Student: How does a nanobody grip a surface that mixes arginines, which favor water or a charged partner, with tyrosine, histidine and proline rings?

Tutor: That is the problem posed by this site on 7,8-dihydroneopterin aldolase from Nitriliruptoria. All structures and outcomes here are computed, not measured.

Student: The target is: MGAGDRIELVGLRAYGRHGVQPEEHTRGQPFVVDVTLSVDLRGAGASDALRDTVDYGALADRVRAAITDTRFDLIEALAEHVAGLALDEPRVEEASVRVAKPHAPVPADVGEVAVSVTRSRESAS

The starting nanobody, numbered sequentially rather than by an antibody scheme, is: EVQLVESGGGLVQAGGSLRLSCVASGIISDDDELAWYRQPPGNERDWVATIWQDLPGYADSVKGRFTVSRDNAKNTLYLQMNSLEPEDTATYYCWDDNRKIWGQGTLVTVSS

Here is the predicted structure of the unmutated complex.
Amino acid sequence: MGAGDRIELVGLRAYGRHGVQPEEHTRGQPFVVDVTLSVDLRGAGASDALRDTVDYGALADRVRAAITDTRFDLIEALAEHVAGLALDEPRVEEASVRVAKPHAPVPADVGEVAVSVTRSRESAS
Amino acid sequence: EVQLVESGGGLVQAGGSLRLSCVASGIISDDDELAWYRQPPGNERDWVATIWQDLPGYADSVKGRFTVSRDNAKNTLYLQMNSLEPEDTATYYCWDDNRKIWGQGTLVTVSS
């Protein structure tokens, strides 16, 4: 296993309707998602073959669709769902997902609300 | 104090296109969340589209037909409306979510 090898999808943005507040369900808000995949990249690096790596373009499309086409009360649930999409790729050993709400409707003056989860193939079993 | 002034409304036949403009009297930036709403006759004001930075969001009823954009150099928010239908008839309002201010509205009438 390549120690520390990873693929990163950084700053994936889309509008979604996740949250418990009524305006979050009707108007929606932007979400920013980062996905980090732990993947041994030595094989793909040697072969230069697409079949030896993760199709991160297709994964990015699935993550974007998850933000726009699903509806959860908690961004923890969205993060769990996105981690599942990443782990559906057989080569992915571990997925770290950060889901942020830059415009979260909270009473305190915060810059953003975010959750981060890390799931591995062993912990996901 | 920032004011928002909409323009570009009018009478158009179904299938036609219009572009609405909303000019702000003050400086707008990418951090401003700006939106279009519409109020059909006798109904409540409904959300249409929002833009924050370069990320747009749309109501399901207008997705694929309407495009929101902004030109910060001109302090202007736009709504390009294509494939208009009679149910798009409404007064269209510009909204600045950061400042919590509305424009005066511009009437769009779509005839069959």
């Amino acid at each position: 296993m390549g120690a520390g090898d990873r693929i990163e999808l950084v700053g994936l943005r889309a509008y979604g309707r996740h949250g418990v507040q009524p305006e979050e369900h009707t108007r929606g808000q932007p979400f920013v998602v980062d996905v980090t995949l732990s993947v041994d990249l030595r094989g793909a690096g040697a072969s230069d073959a697409l079949r030896d790596t993760v199709d991160y373009g297709a994964l990015a499309d699935r993550v974007r669709a998850a933000i726009t086409d699903t509806r959860f009360d908690l961004i923890e649930a969205l993060a769990e769902h996105v981690a599942g999409l990443a782990l559906d790729e057989p080569r992915v050993e571990e997925a770290s997902v950060r889901v942020a709400k830059p415009h979260a409707p909270v009473p305190a003056d915060v810059g953003e609300v975010a959750v981060s989860v890390t799931r591995s193939r062993e912990s996901a079993s | 104090e920032v004011q928002l002034v909409e323009s570009g409304g009018g009478l158009v036949q179904a299938g036609g296109s219009l572009r609405l403009s909303c000019v702000a009297s003050g400086i707008i930036s990418d951090d401003d969340e700006l939106a279009w709403y519409r109020q059909p006759p006798g109904n409540e004001r409904d959300w249409v589209a929002t833009i924050w930075q370069d990320l747009p969001g749309y109501a399901d009823s207008v997705k694929g037909r309407f495009t929101v954009s902004r030109d910060n150099a001109k302090n202007t928010l736009y709504l390009q409306m294509n494939s208009l239908e009679p149910e798009d008839t409404a007064t269209y309002y510009c909204w600045d979510d950061n400042r919590k201010i509305w424009g005066q509205g511009t009437l769009v009438t779509v005839s069959s």

What do T50V and L55F do in the binder's CDR2?

Tutor: T50 rests against the target's Y15, and L55 against its R13, A14 and Y15. The pair is predicted to be harmless but no improvement, so the starting design stays. V50 touches Y15 and R27, while F55 keeps only R13, so gains and losses may cancel.

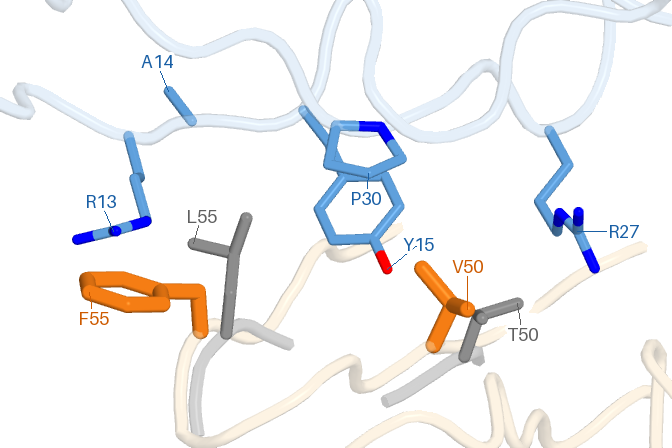
T50V and L55F near target R13, A14, Y15, R27 and P30, with old side chains gray, new ones orange and target residues blue. Only one of the repeated predictions is pictured each time, with dashes for its possible hydrogen bonds; the text goes by what most predictions agree on, which may be fewer bonds.

Student: What about D97Q with N98D, in CDR3?

Tutor: D97 forms a salt bridge with the target's R27, and N98 has no lasting contact. This mutant is predicted to be helpful and becomes the best design so far. Q97 only grazes R27, but D98 hydrogen-bonds to the target's H103, and the binder's E33 gains contact with P30. Those additions may outweigh the lost bridge.

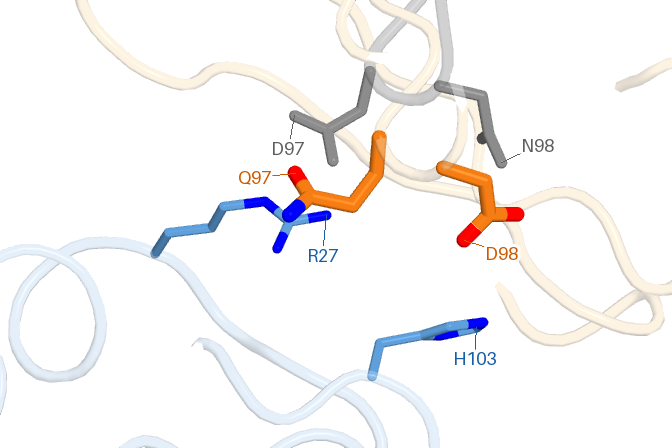
D97Q and N98D beside target R27 and H103.

Student: And W52T with P56L, in CDR2?

Tutor: W52 lies against the target's R13, P30, V32, P102 and H103, and its backbone bonds to Y15, which P56 merely brushes. The change is predicted to be very harmful, leaving no reliable binding pose. Threonine probably cannot cover what tryptophan does, though L56 may contribute.

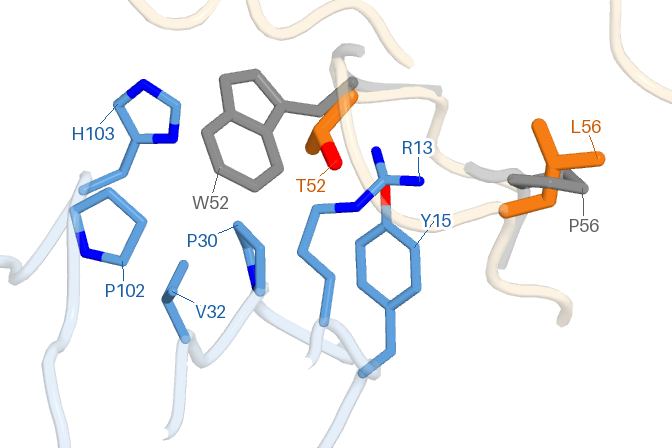
W52T and P56L laid onto the earlier pose, with target R13, Y15, P30, V32, P102 and H103.

Student: How about L55V with G57S?

Tutor: L55 contacts the target's R13, A14 and Y15, with a backbone hydrogen bond to Y15. G57 skims that tyrosine. Together they are predicted to be harmful, and the pose becomes uncertain. Valine's shorter reach is a possible cause, but serine's effect cannot be separated.

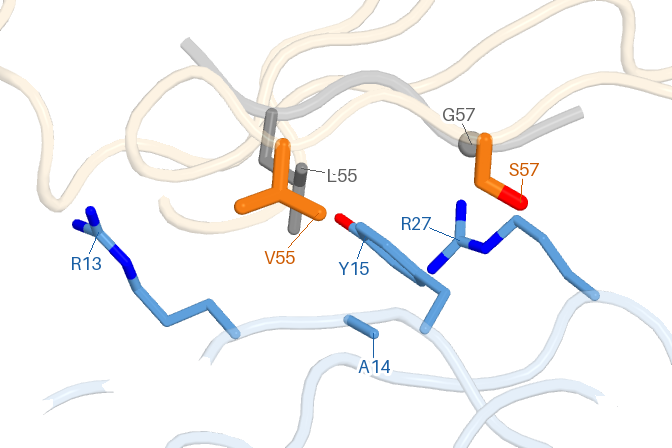
L55V and G57S near target R13, A14, Y15 and R27.

Student: What happens with D31G in CDR1, plus Q97K?

Tutor: D31 lightly touches the target's H103, and Q97 its R27. This combination is predicted to be severely harmful, with no dependable pose. Lysine may repel R27, or glycine may loosen CDR1.

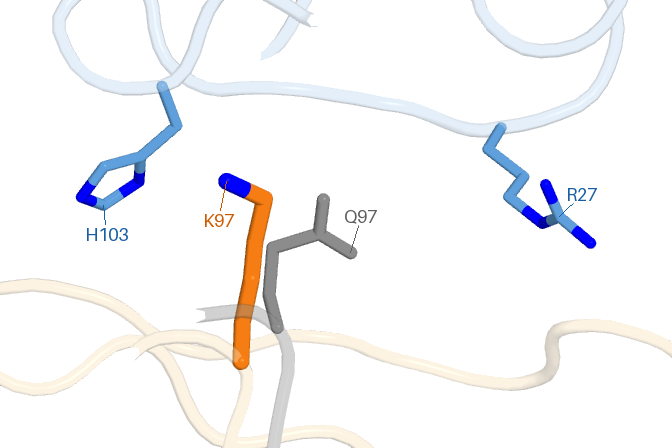
Q97K beside target R27 and H103.

Student: And E33L alone, also in CDR1?

Tutor: E33 makes a salt bridge with the target's R27, hydrogen-bonds to H103, and leans on P30 and H103. Replacing it is predicted to be helpful, giving a new best design so far. L33 keeps only the packing on those two rings, which may suit a hydrocarbon better than a charge that must shed water. Nearby, the binder's W47 and T50 gain interactions with Y15, while W52 and L55 lose their backbone bonds to it.

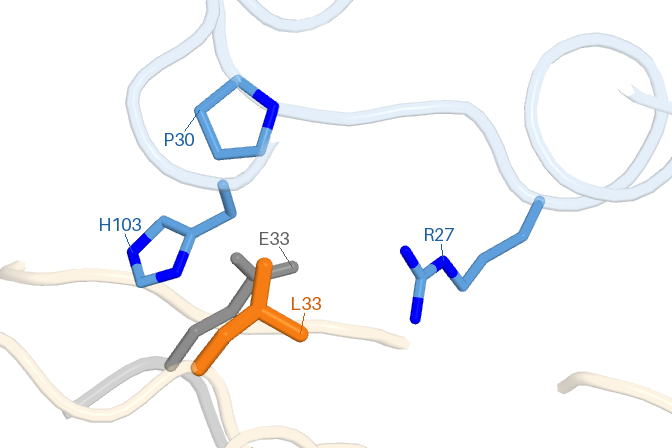
E33L among target R27, P30 and H103.

Student: What of L33I with P56Y?

Tutor: L33 sits on the target's P30 and H103, and P56 hardly meets Y15. The mutant is predicted to be very harmful, and no convincing pose emerges. Isoleucine's branch near the backbone or tyrosine's bulk could be responsible.

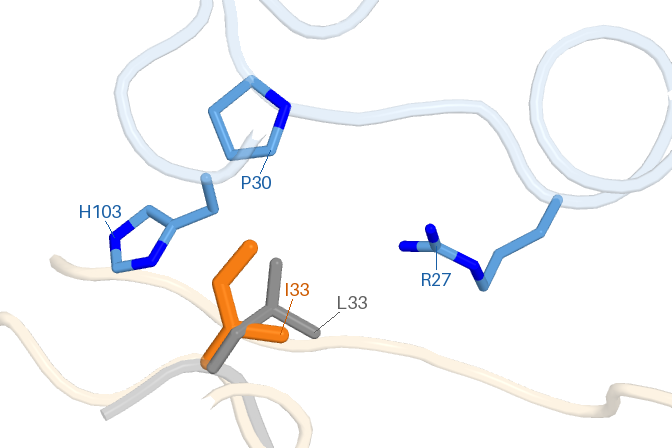
L33I near target R27, P30 and H103.

Student: Suppose we combine T50N and W52Y?

Tutor: T50 touches and hydrogen-bonds to the target's Y15. W52 spans R13, P30, V32, P102 and H103, hydrogen-bonding to the histidine. These swaps are predicted to be highly harmful, without a trustworthy pose. An aromatic ring alone may not substitute for tryptophan, although N50 clouds that inference.

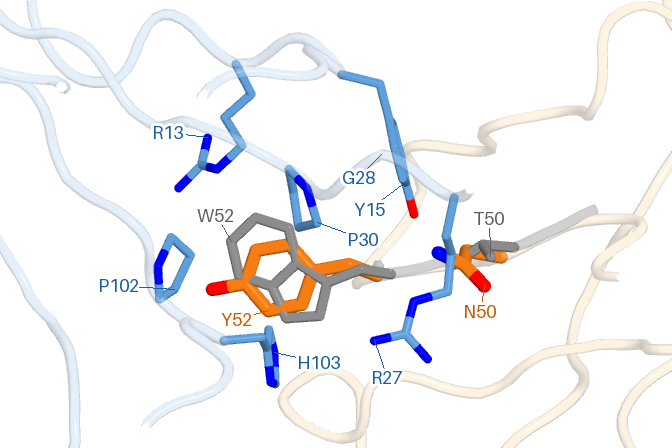
T50N and W52Y near target R13, Y15, R27, G28, P30, P102 and H103.

Student: What does Q53E do in CDR2?

Tutor: Q53 hydrogen-bonds to the target's R13. The mutation is predicted to be harmless, with no real gain, and is not kept. E53 forms a salt bridge there, perhaps adding little because the binder's D54 already pairs with that arginine.

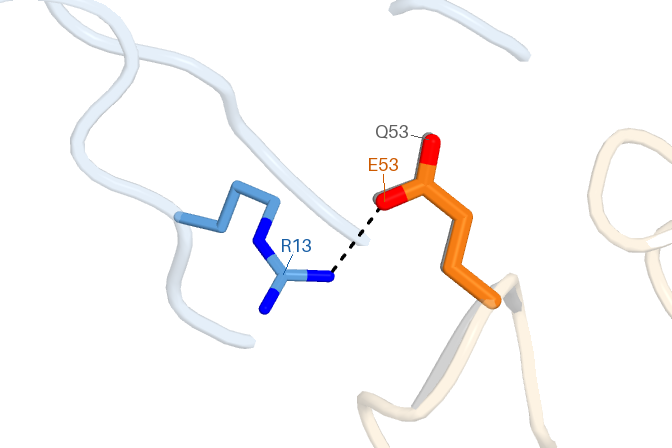
Q53E beside target R13.

Student: And L33F?

Tutor: Leucine covers the target's P30 and H103. Phenylalanine in its place is predicted to be harmful. It retains both and reaches R27, but the binder's Y58 loses a backbone bond to the target's R17. The larger ring may nudge the nanobody out of position.

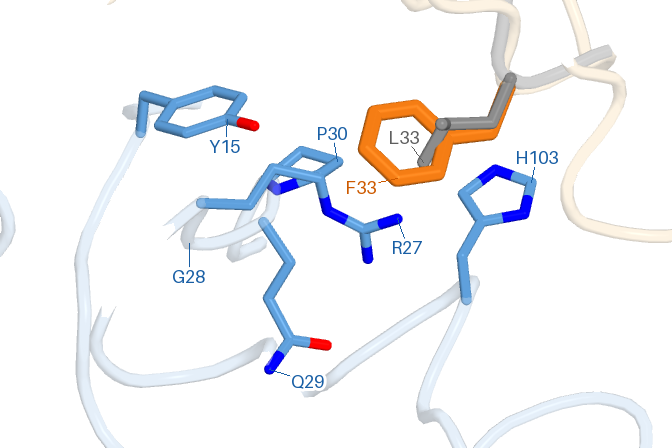
L33F among target Y15, R27, G28, Q29, P30 and H103.

Student: How does L33I fare with T50F?

Tutor: L33 rests on the target's P30 and H103, while T50 packs and hydrogen-bonds with Y15. The result is predicted to be strongly harmful. I33 keeps leucine's partners, and F50 touches Y15 and R27 but cannot make threonine's hydrogen bond. Y58's bond to R17 also disappears. Crowding is plausible, though neither mutation is isolated.

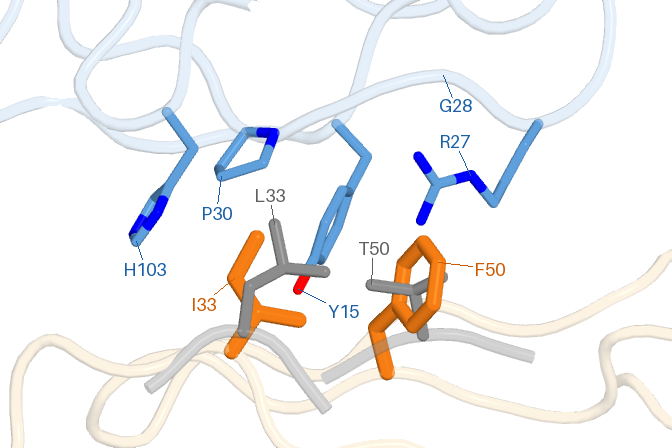
L33I and T50F near target Y15, R27, G28, P30 and H103.

Student: What about D54L with L55I?

Tutor: D54 has its salt bridge with the target's R13, and L55 lies along R13, A14 and P30. Changing both is predicted to be very harmful. L54 finds no stable partner and I55 loses P30. Removing the charge beside R13 is a likely cost, but isoleucine's shape may matter too.

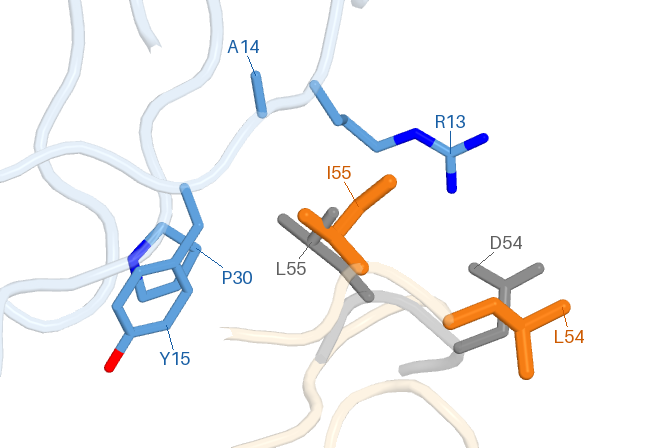
D54L and L55I near target R13, A14, Y15 and P30.

Student: And W52E by itself?

Tutor: W52 stretches from the target's R13 across P30, V32 and P102 to H103. Glutamate here is predicted to be severely harmful, and no credible pose remains. Even with R13 nearby, a charge apparently cannot replace a broad ring on this largely nonpolar patch.

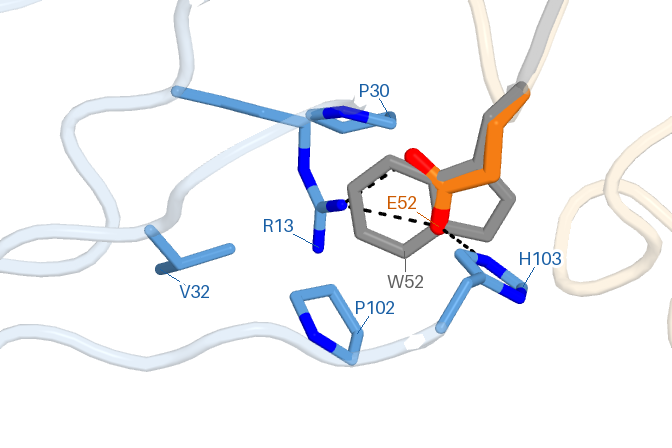
W52E among target R13, P30, V32, P102 and H103.

Student: What comes of G57D with Q97D?

Tutor: G57 scarcely touches the target's Y15, and Q97 now hydrogen-bonds to R27. The pair is predicted to be very helpful, and is carried forward as the best design so far. D57 packs against Y15, and D97 restores the salt bridge with R27. The backbone bonds from W52 and L55 to Y15 return, as does D98's bond to H103, though W47 and T50 give up interactions with Y15. Added negative charge probably suits this arginine-rich surface, but the credit cannot be divided.

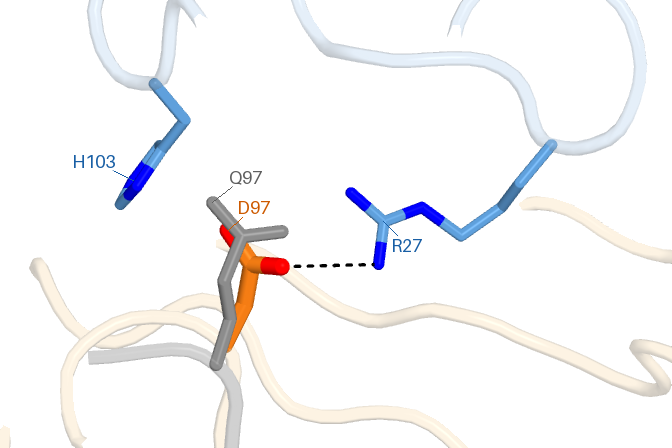
Q97D beside target R27 and H103.

Student: Does D32N in CDR1 change anything?

Tutor: D32 only brushes the target's H103. The swap is predicted to be harmless, making no appreciable difference, and is left out. N32 is equally peripheral, so this charge seems dispensable.

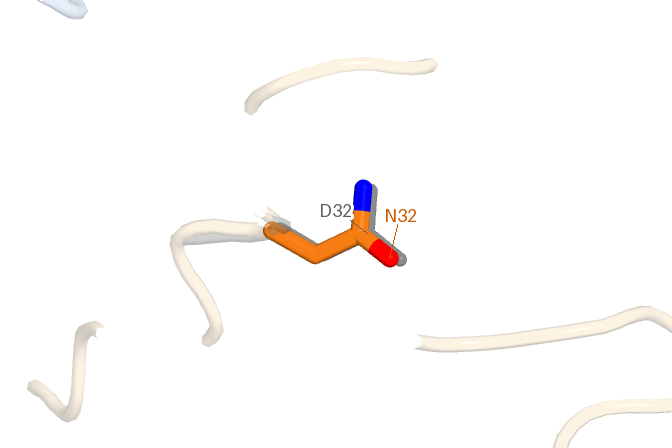
D32N, with no target residue close enough to be drawn.

Student: And D32N together with P56T?

Tutor: D32 grazes the target's H103, and P56 its Y15. This mutant is predicted to be harmless too, and does not displace the best design so far. Both contacts stay faint. D57 gains a salt bridge with the target's R17, but the contacts do not explain why that brings no benefit.

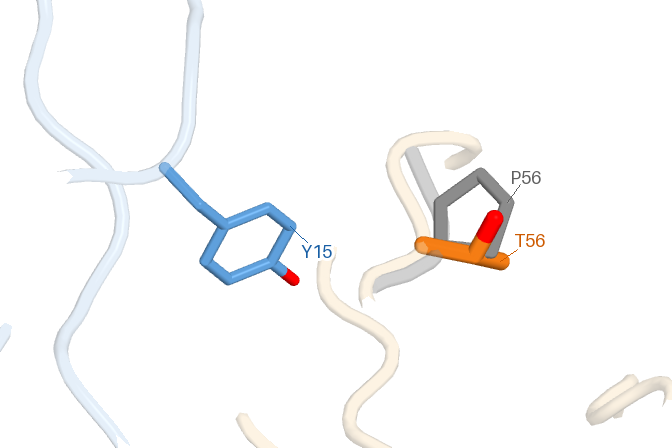
P56T beside target Y15.

Student: Which design is best overall?

Tutor: The one with E33L, G57D and N98D, and position 97 back at its original aspartate. It is predicted to be far better than the start, with a confidently modelled interface: EVQLVESGGGLVQAGGSLRLSCVASGIISDDDLLAWYRQPPGNERDWVATIWQDLPDYADSVKGRFTVSRDNAKNTLYLQMNSLEPEDTATYYCWDDDRKIWGQGTLVTVSS

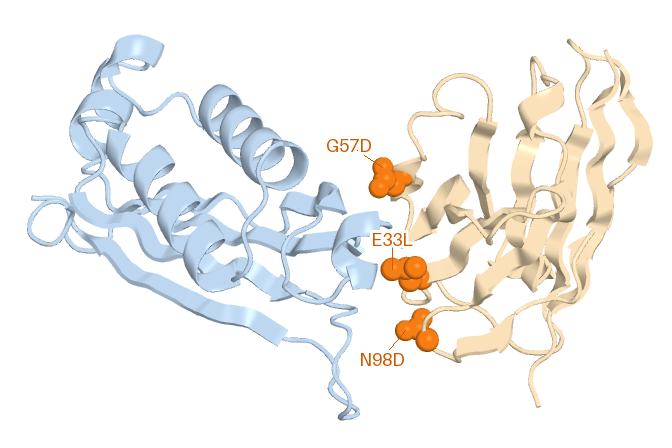
The final complex, target pale blue and binder pale orange, with side chains that differ from the start as orange spheres.

Student: So what does this target want from a binder?

Tutor: The predictions favor a nonpolar center flanked by acids. The binder's W52 covers the target's P30, V32, P102 and H103. Position 33 does best with leucine against P30 and H103, ahead of glutamate or phenylalanine. L55 and a small residue at 50 lie along Y15. Around them, D54 pairs with R13, D97 with R27 and D98 with H103, while D57 rests on Y15, though each of these aspartates is judged only alongside another mutation. Positions 32 and 53 tolerate an amide or an acid.

The predictions argue most clearly against replacing W52 or putting phenylalanine at 33. On evidence from paired mutations only, they also disfavor isoleucine at 33, valine or isoleucine at 55, bulky residues at 50 or 56, and lysine facing R27.